Designing a minibinder against 2-dehydro-3-deoxy-6-phosphogalactonate aldolase

The target is 2-dehydro-3-deoxy-6-phosphogalactonate aldolase, an enzyme from Pseudomonadota. The site combines alanine-rich helical surfaces with loops that expose backbone groups and charged side chains.

Target sequence: MSRPLIAILRGLTPPEAPAIAQALIDAGITRIEVPLNSPDPLDSIALLARDFGDRATIGAGTVLTPDQVQSVAAAGGRMVLSPNCDAAVIQATRAAGMDSFPGIMTPSEAFVALNAGASGLKLFPGELIGPKGLRAMRAILPANTAMWAVGGVSAENMGEWRQAGAAGFGIGSSLYKPGDDAATVTAKARAMVAAWDGVAA

Starting binder, 72 residues: SEEERENRERKRRLEERIVLLYRVIVNLMEQLRDGSKDPREVRRLLRIAIEQFISAQEKLIEVIEKIEKDEQ

Predicted structure:
Amino acid sequence: MSRPLIAILRGLTPPEAPAIAQALIDAGITRIEVPLNSPDPLDSIALLARDFGDRATIGAGTVLTPDQVQSVAAAGGRMVLSPNCDAAVIQATRAAGMDSFPGIMTPSEAFVALNAGASGLKLFPGELIGPKGLRAMRAILPANTAMWAVGGVSAENMGEWRQAGAAGFGIGSSLYKPGDDAATVTAKARAMVAAWDGVAA
Amino acid sequence: SEEERENRERKRRLEERIVLLYRVIVNLMEQLRDGSKDPREVRRLLRIAIEQFISAQEKLIEVIEKIEKDEQ
Repeated sequence: MSRPLIAILRGLTPPEAPAIAQALIDAGITRIEVPLNSPDPLDSIALLARDFGDRATIGAGTVLTPDQVQSVAAAGGRMVLSPNCDAAVIQATRAAGMDSFPGIMTPSEAFVALNAGASGLKLFPGELIGPKGLRAMRAILPANTAMWAVGGVSAENMGEWRQAGAAGFGIGSSLYKPGDDAATVTAKARAMVAAWDGVAA
Repeated sequence: SEEERENRERKRRLEERIVLLYRVIVNLMEQLRDGSKDPREVRRLLRIAIEQFISAQEKLIEVIEKIEKDEQ
């Protein structure tokens, strides 16, 4: 089974995309998100879906409208992440056959997202909410609700999040910053995978 | 073998991508017909989706051939 680690490649450009994605996949991270506020994001998504879609899940982040959902689907994307909880975006994502991970910070947003059909809930920003907030949220949600911690997750704090019940992680700057080369991403990805493997046991 | 399991998983992923892209293409063609969206943007998305669809089918054929070769 693939690891529940989503690489968030904010700022990725299309020329960088194949080498960065290859580095992630080789290290064992096979869920890759290109935020739509990156340069030419549909080009990156299409390149990655074409070249790696048979062995990785390619998707988009910062998806704010149903029209953007359609664009992501056309580019070959398979998942949609959003910073906010918008039922129309969630519903459009699911209708297009893609997985939906809307951002939530409150119980009300969580239930709106679940009722709209979300595949999992993005607890965002994780830096502000923390593992204690995750634990509290889980206490009032249906037991099978998948909570993904996003924001400030690192190899060092992943264990604490797992003990609080995080099902998976969206990882940004600890994994990729604009300008990182493939060797840098490889090293960061291997550290993240090792941290996951150490706490998943 | 692990390679055989990986190729069967690639086949499954490609089959799913092909079905989803077909639905996207049908929806975009309907949008051109009914004029509900900017036709320039719809044509742009349609080109991308068709290219993705063709590429996925070519890869599927390659994966099927690998599976058949291993079974012989």

The binder lays two helices across the site, covering target Ala73 to Ala75 and reaching Asp54 at one end and Asp67 at the other. All structures and binding effects here are computed predictions, not laboratory measurements. Each variant is compared with the reference, the best design so far.

1. What do E16F and L20I do in the first helix? Result: predicted affinity decreases sharply. In the reference, binder Glu16 forms a salt bridge with target Arg78, and binder Leu20 rests against target Gly97. The variant has no reliable placement. Losing the charge pair may matter, but neither substitution is tested alone.

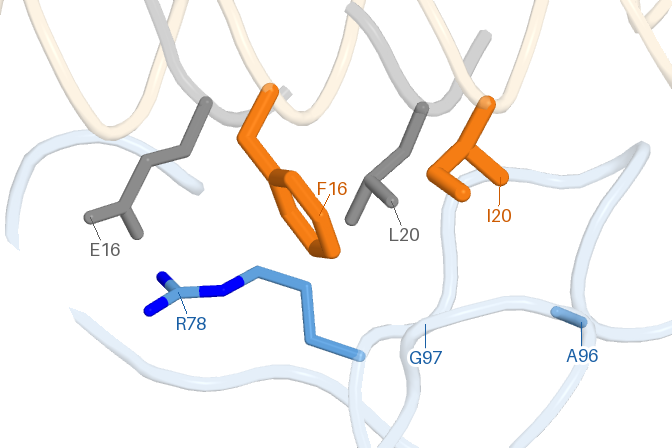
L20I and E16F, with old side chains in gray, new ones in orange, and target Arg78, Ala96 and Gly97 in blue. Only one of the repeated predictions is pictured each time, with dashes for its possible hydrogen bonds; the description keeps to bonds found in a majority of the models.

2. How do L21Q, L28R, Q31M and K59F fare together? Result: the variant is a much poorer predicted binder. Binder Leu21 originally grazes the alanine patch, Leu28 and Gln31 meet target Gln70, and Lys59 hydrogen-bonds to the target backbone. Methionine and phenylalanine cannot reproduce the hydrogen bonds of Gln31 and Lys59, though the new contacts are too uncertain to read.

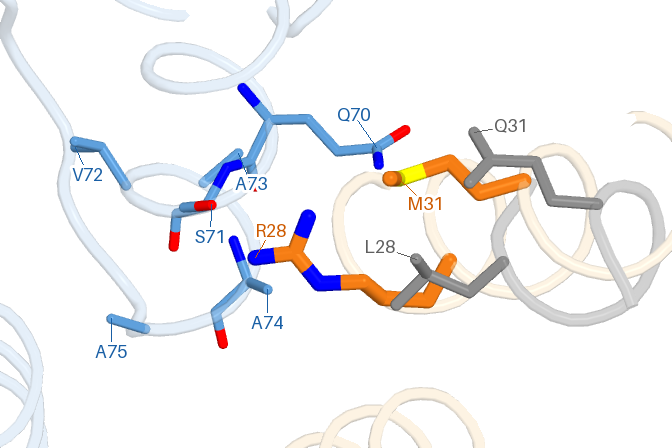
L28R and Q31M overlaid on the earlier pose, beside target Gln70 to Ala75.

3. What follows from R17M and A49K? Result: they are predicted to diminish binding greatly. Binder Arg17 had hydrogen-bonded to the backbone of target Ala49, while the binder's own Ala49 sat against target Ala74. A long, charged lysine may fit that spot badly, but no dependable structure emerges to show it.

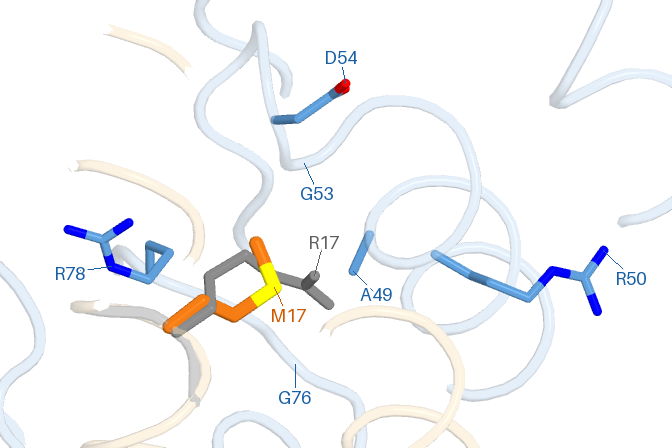
R17M overlaid on the earlier pose, near target Ala49, Gly53 and Arg78.

4. What about R17E with K37V? Result: predicted affinity is essentially unchanged, and the reference stays. Binder position 17 trades its backbone hydrogen bond for a salt bridge with target Arg78 and contact with Gly76. In the binder's loop, Val37 gives up the salt bridge to target Asp67. The gains and losses may cancel.

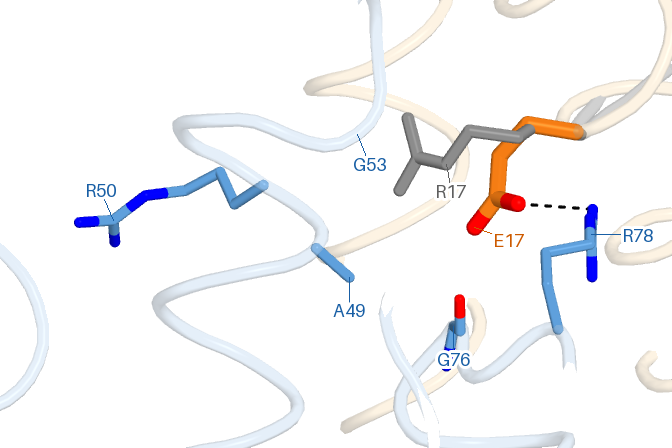
R17E with target Ala49, Gly53, Gly76 and Arg78.

5. How does the complex respond to R13Q and K59M? Result: the pair is predicted to destabilize it severely. Binder Arg13 had hydrogen-bonded to target Thr57, and binder Lys59 to the backbone of target Arg50 and Asp51. Methionine lacks lysine's donor group, a possible cost, although the variant cannot be placed with confidence.

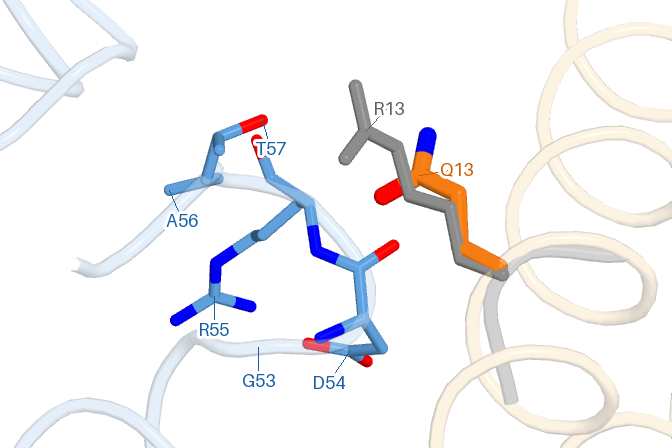
R13Q overlaid on the earlier pose, beside target Gly53 to Thr57.

6. What happens with R10W, E16M, A49I and Q52N? Result: predicted affinity decreases steeply, leaving the binding geometry unresolved. The original residues contact target Asp54, Arg78, Ala74 and Ala46, respectively. Isoleucine may crowd the alanine patch, and asparagine may be too short for the backbone hydrogen bond made by binder Gln52.

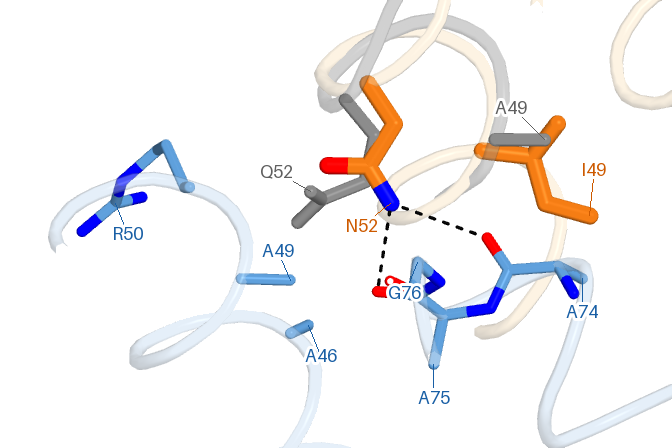
Q52N and A49I with target Ala46, Ala74 and Ala75.

7. Where do R13M and K59L lead? Result: this is a far poorer predicted binder, and it docks differently. Binder residue 13 leaves the target's Asp54 loop for Glu109 and Val112. Binder residue 59 loses its backbone hydrogen bonds and only brushes target Asn84. Removing both polar groups may weaken the preference for the original site.

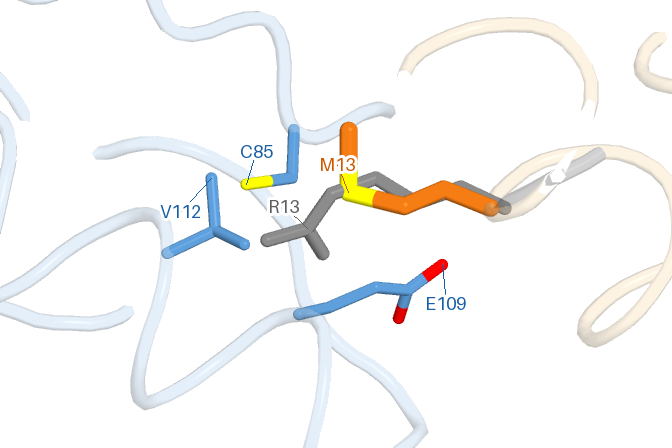
R13M with the old binder overlaid on the new pose, near target Cys85, Glu109 and Val112.

8. What is the effect of L20R, L21Q, E41F and D70L? Result: they are predicted to boost binding, and all four enter the new reference. Binder Gln21 turns a glancing contact into a hydrogen bond to the backbone of target Ala74. Phe41 lies against target Asp67, replacing a glutamate that hardly engaged. Arg20 keeps the contact with target Gly97 and adds Arg78 despite their like charges, while binder Leu70 makes no lasting contact. The added bond and packing plausibly help, but their shares are unknown.

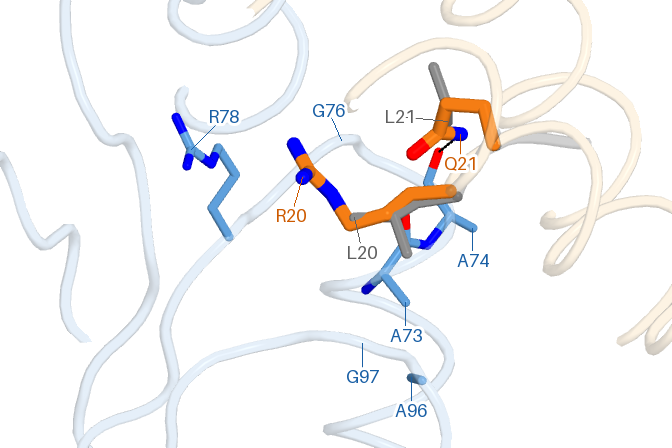
L20R and L21Q with target Ala74, Arg78 and Gly97.

9. What do R44Y and L45I do in the second helix? Result: predicted affinity decreases greatly. Binder position 44 only skims the target before and after. Leu45 had covered target Gln70, Ser71 and Ala74, whereas Ile45 misses Ala74. This suggests that side-chain shape matters here, although the tyrosine could also contribute.

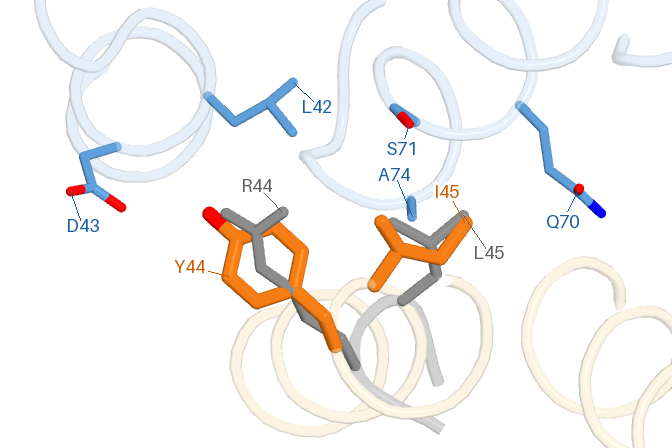
L45I and R44Y with target Leu42, Gln70, Ser71 and Ala74.

10. How do L28I, Q31N, K37E and K59L perform? Result: they are predicted to destabilize the complex strongly, and no trustworthy arrangement is found. The first two alter the binder's contacts with target Gln70. K37E reverses the charge facing target Asp67, and K59L removes a donor to the target backbone, so several losses may add up.

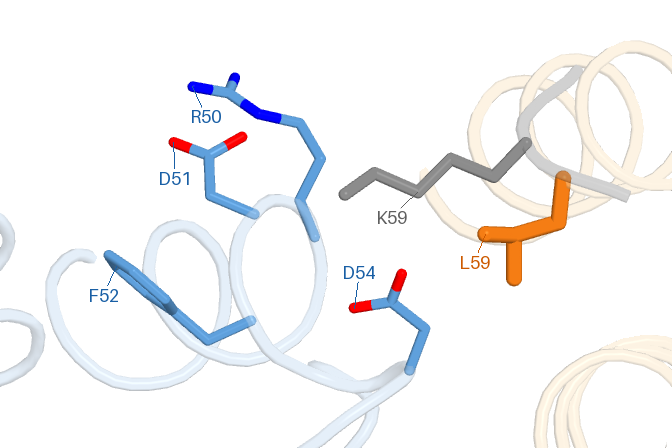
K59L overlaid on the earlier pose, near target Arg50, Asp51 and Asp54.

11. What comes of R13N and F41V? Result: the variant is a poorer predicted binder. Asn13 only grazes target Asp54, where arginine had packed, and Val41 loses phenylalanine's contact with target Asp67. Binder Leu45 also slips off target Gln70. Thinner packing at both ends is a plausible cause.

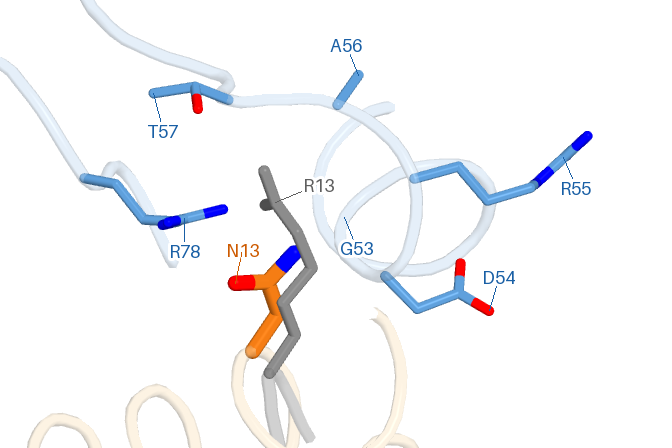
R13N with target Asp54, Thr57 and Arg78.

12. And K37E with K59L, on their own? Result: predicted affinity decreases. Binder Glu37 puts a negative charge beside target Asp67 in place of a salt bridge, and Leu59 exchanges backbone hydrogen bonds for a faint touch on target Arg50. The loss is smaller than in variant 10, suggesting that L28I, Q31N or both did further harm there.

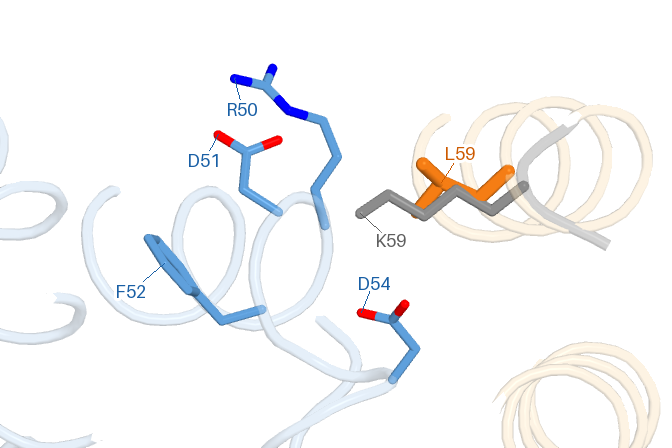
K59L with target Arg50, Asp51 and Asp54.

13. What do R20M, L45T, Q52H and S55A bring? Result: they are predicted to diminish binding substantially. Binder Met20 and Ala55 retain their predecessors' packing, and His52 keeps both backbone hydrogen bonds while touching more of the target. Thr45, however, scarcely reaches target Gln70 and Ala74, making the loss of leucine a likely contributor.

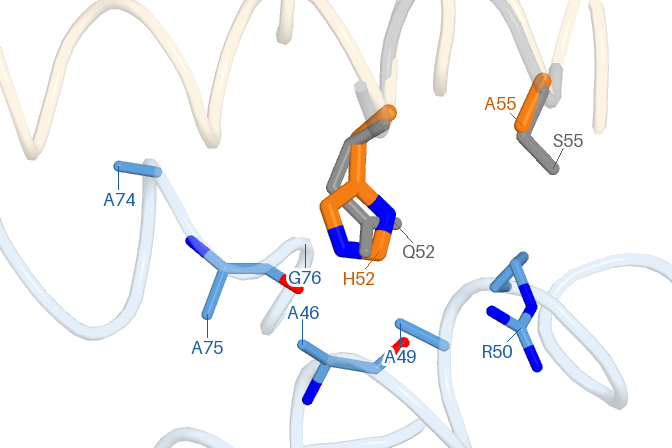
Q52H and S55A with target Ala46, Arg50 and Ala75.

14. How does the set R17Q, R20N, A49I and Q52N compare? Result: it gives a much poorer predicted binder with no settled position. Binder residues 17 and 52, which bonded to the target backbone, both become shorter, as does residue 20 beside target Arg78. Lost reach, or added bulk against target Ala74, could be responsible.

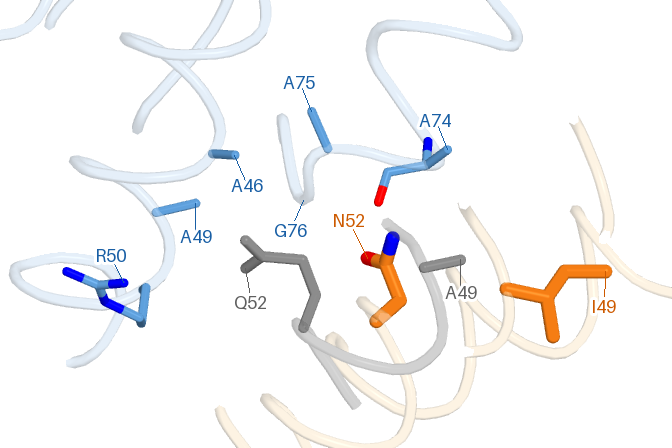
Q52N and A49I overlaid on the earlier pose, near target Ala46, Ala74 and Ala75.

15. What about R17G, Q31L, F41G and K59L? Result: a large decrease in predicted affinity follows. The side-chain hydrogen bonds of binder residues 17, 31 and 59 disappear, and target Asp67 loses both its phenylalanine neighbor and its salt bridge. New contacts, including a backbone hydrogen bond from Gly17 to target Arg78, apparently do not compensate. Glycine may also loosen both helices.

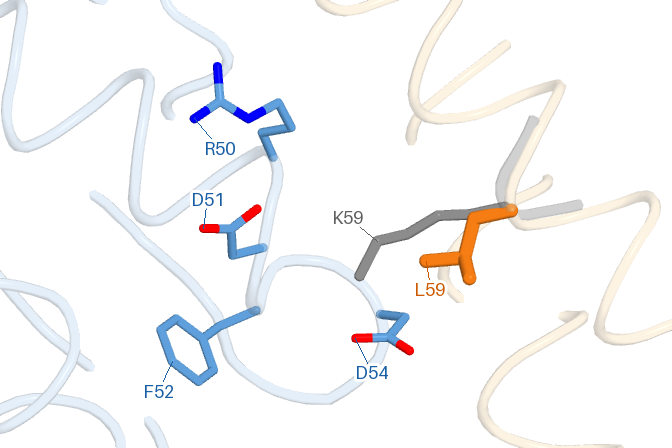
K59L beside target Arg50, Asp51, Phe52 and Asp54.

16. What happens with R13V and L14N? Result: predicted affinity increases, and this variant becomes the reference. Binder Val13 still touches target Asp54 but no longer holds a positive charge near target Arg78. Asn14 keeps leucine's contact with Asp54 and adds a hydrogen bond to it. Less repulsion and a better polar match may both help, even as binder Lys59 loses its bond to target Arg50.

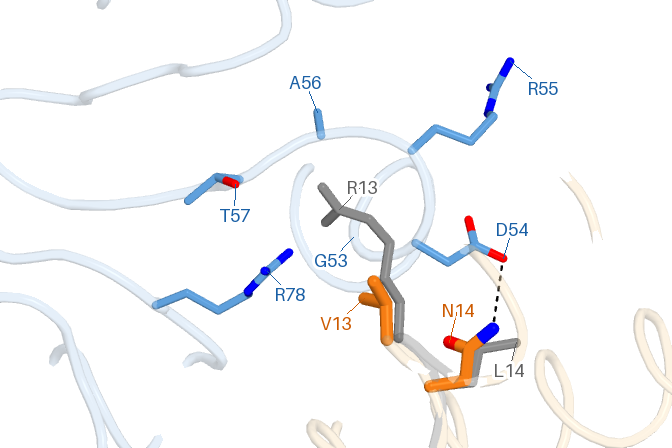
R13V and L14N with target Asp54, Arg55 and Arg78.

17. How do R17L, R20H, N27L and Q52L fare? Result: they are predicted to destabilize the complex severely. Binder Leu17 and Leu52 touch the target but cannot make the former side-chain hydrogen bonds to its backbone, a likely cost. His20 shifts from target Arg78 and Gly97 to bond with the backbone of Ala73 and Ala96, while binder position 27 loses a marginal contact.

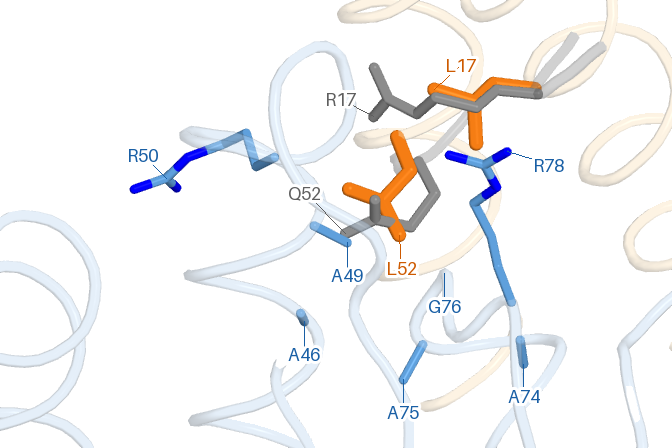
Q52L and R17L with target Ala46, Ala49, Ala75 and Arg78.

18. What do R5Q and L45E do? Result: the pair is predicted to diminish binding. Binder position 5 has no persistent contact in either form. Glu45 gains hydrogen bonds to target Gln70 and Ser71 but loses leucine's packing against Gln70 and Ala74, suggesting that nonpolar coverage is worth more here.

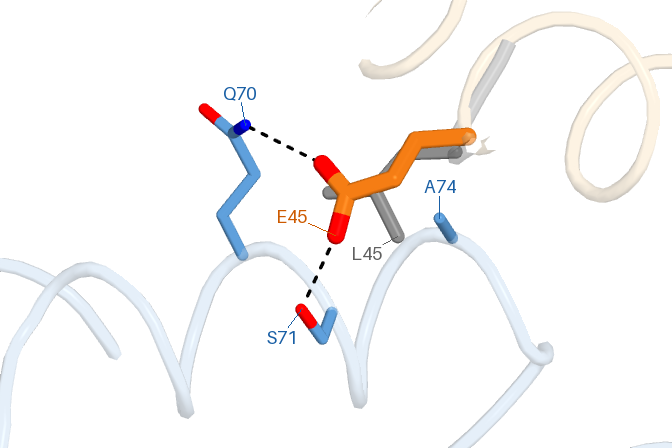
L45E with target Gln70, Ser71 and Ala74.

The best design overall is variant 16, which carries R13V, L14N, L20R, L21Q, E41F and D70L. It is a far better predicted binder than the start, with a confidently modelled interface.

Final sequence: SEEERENRERKRVNEERIVRQYRVIVNLMEQLRDGSKDPRFVRRLLRIAIEQFISAQEKLIEVIEKIEKLEQ

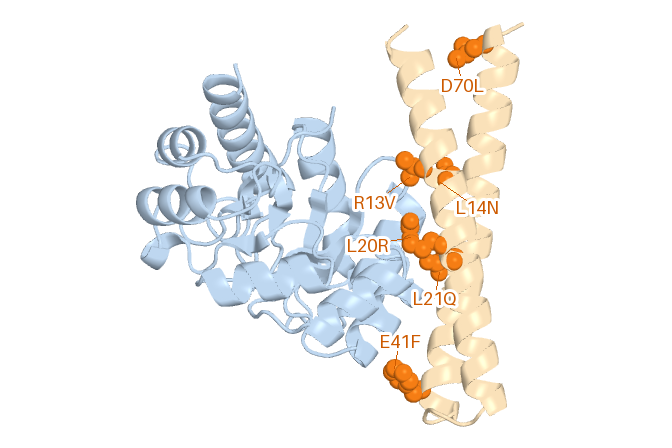
The final complex, with the target in pale blue, the binder in pale orange and side chains that differ from the start as orange spheres.

For this target, the predictions favor a nonpolar center ringed by hydrogen bonds. Binder Val24, Leu45, Ile48 and Ala49 cover target Ala73 to Ala75, with leucine preferred at 45 and a small residue at 49. Around them, binder Arg17, Gln21, Gln52 and Ser55 offer polar side chains to the target backbone. At one end, target Asp54 is met by a positive Arg10, a compact Val13 and a hydrogen-bonding Asn14. At the other, binder Leu28 and Gln31 engage target Gln70, while a positive Lys37 and an aromatic Phe41 meet target Asp67.

The predictions disfavor losing the contact between binder position 45 and target Ala74, enlarging binder residue 49, shortening residue 52 or making it nonpolar, and placing an acid at 37. Every variant replacing binder Lys59 also fares worse, although that residue is not among the final design's main contacts. Because substitutions always come in groups, these single-position preferences remain inferences.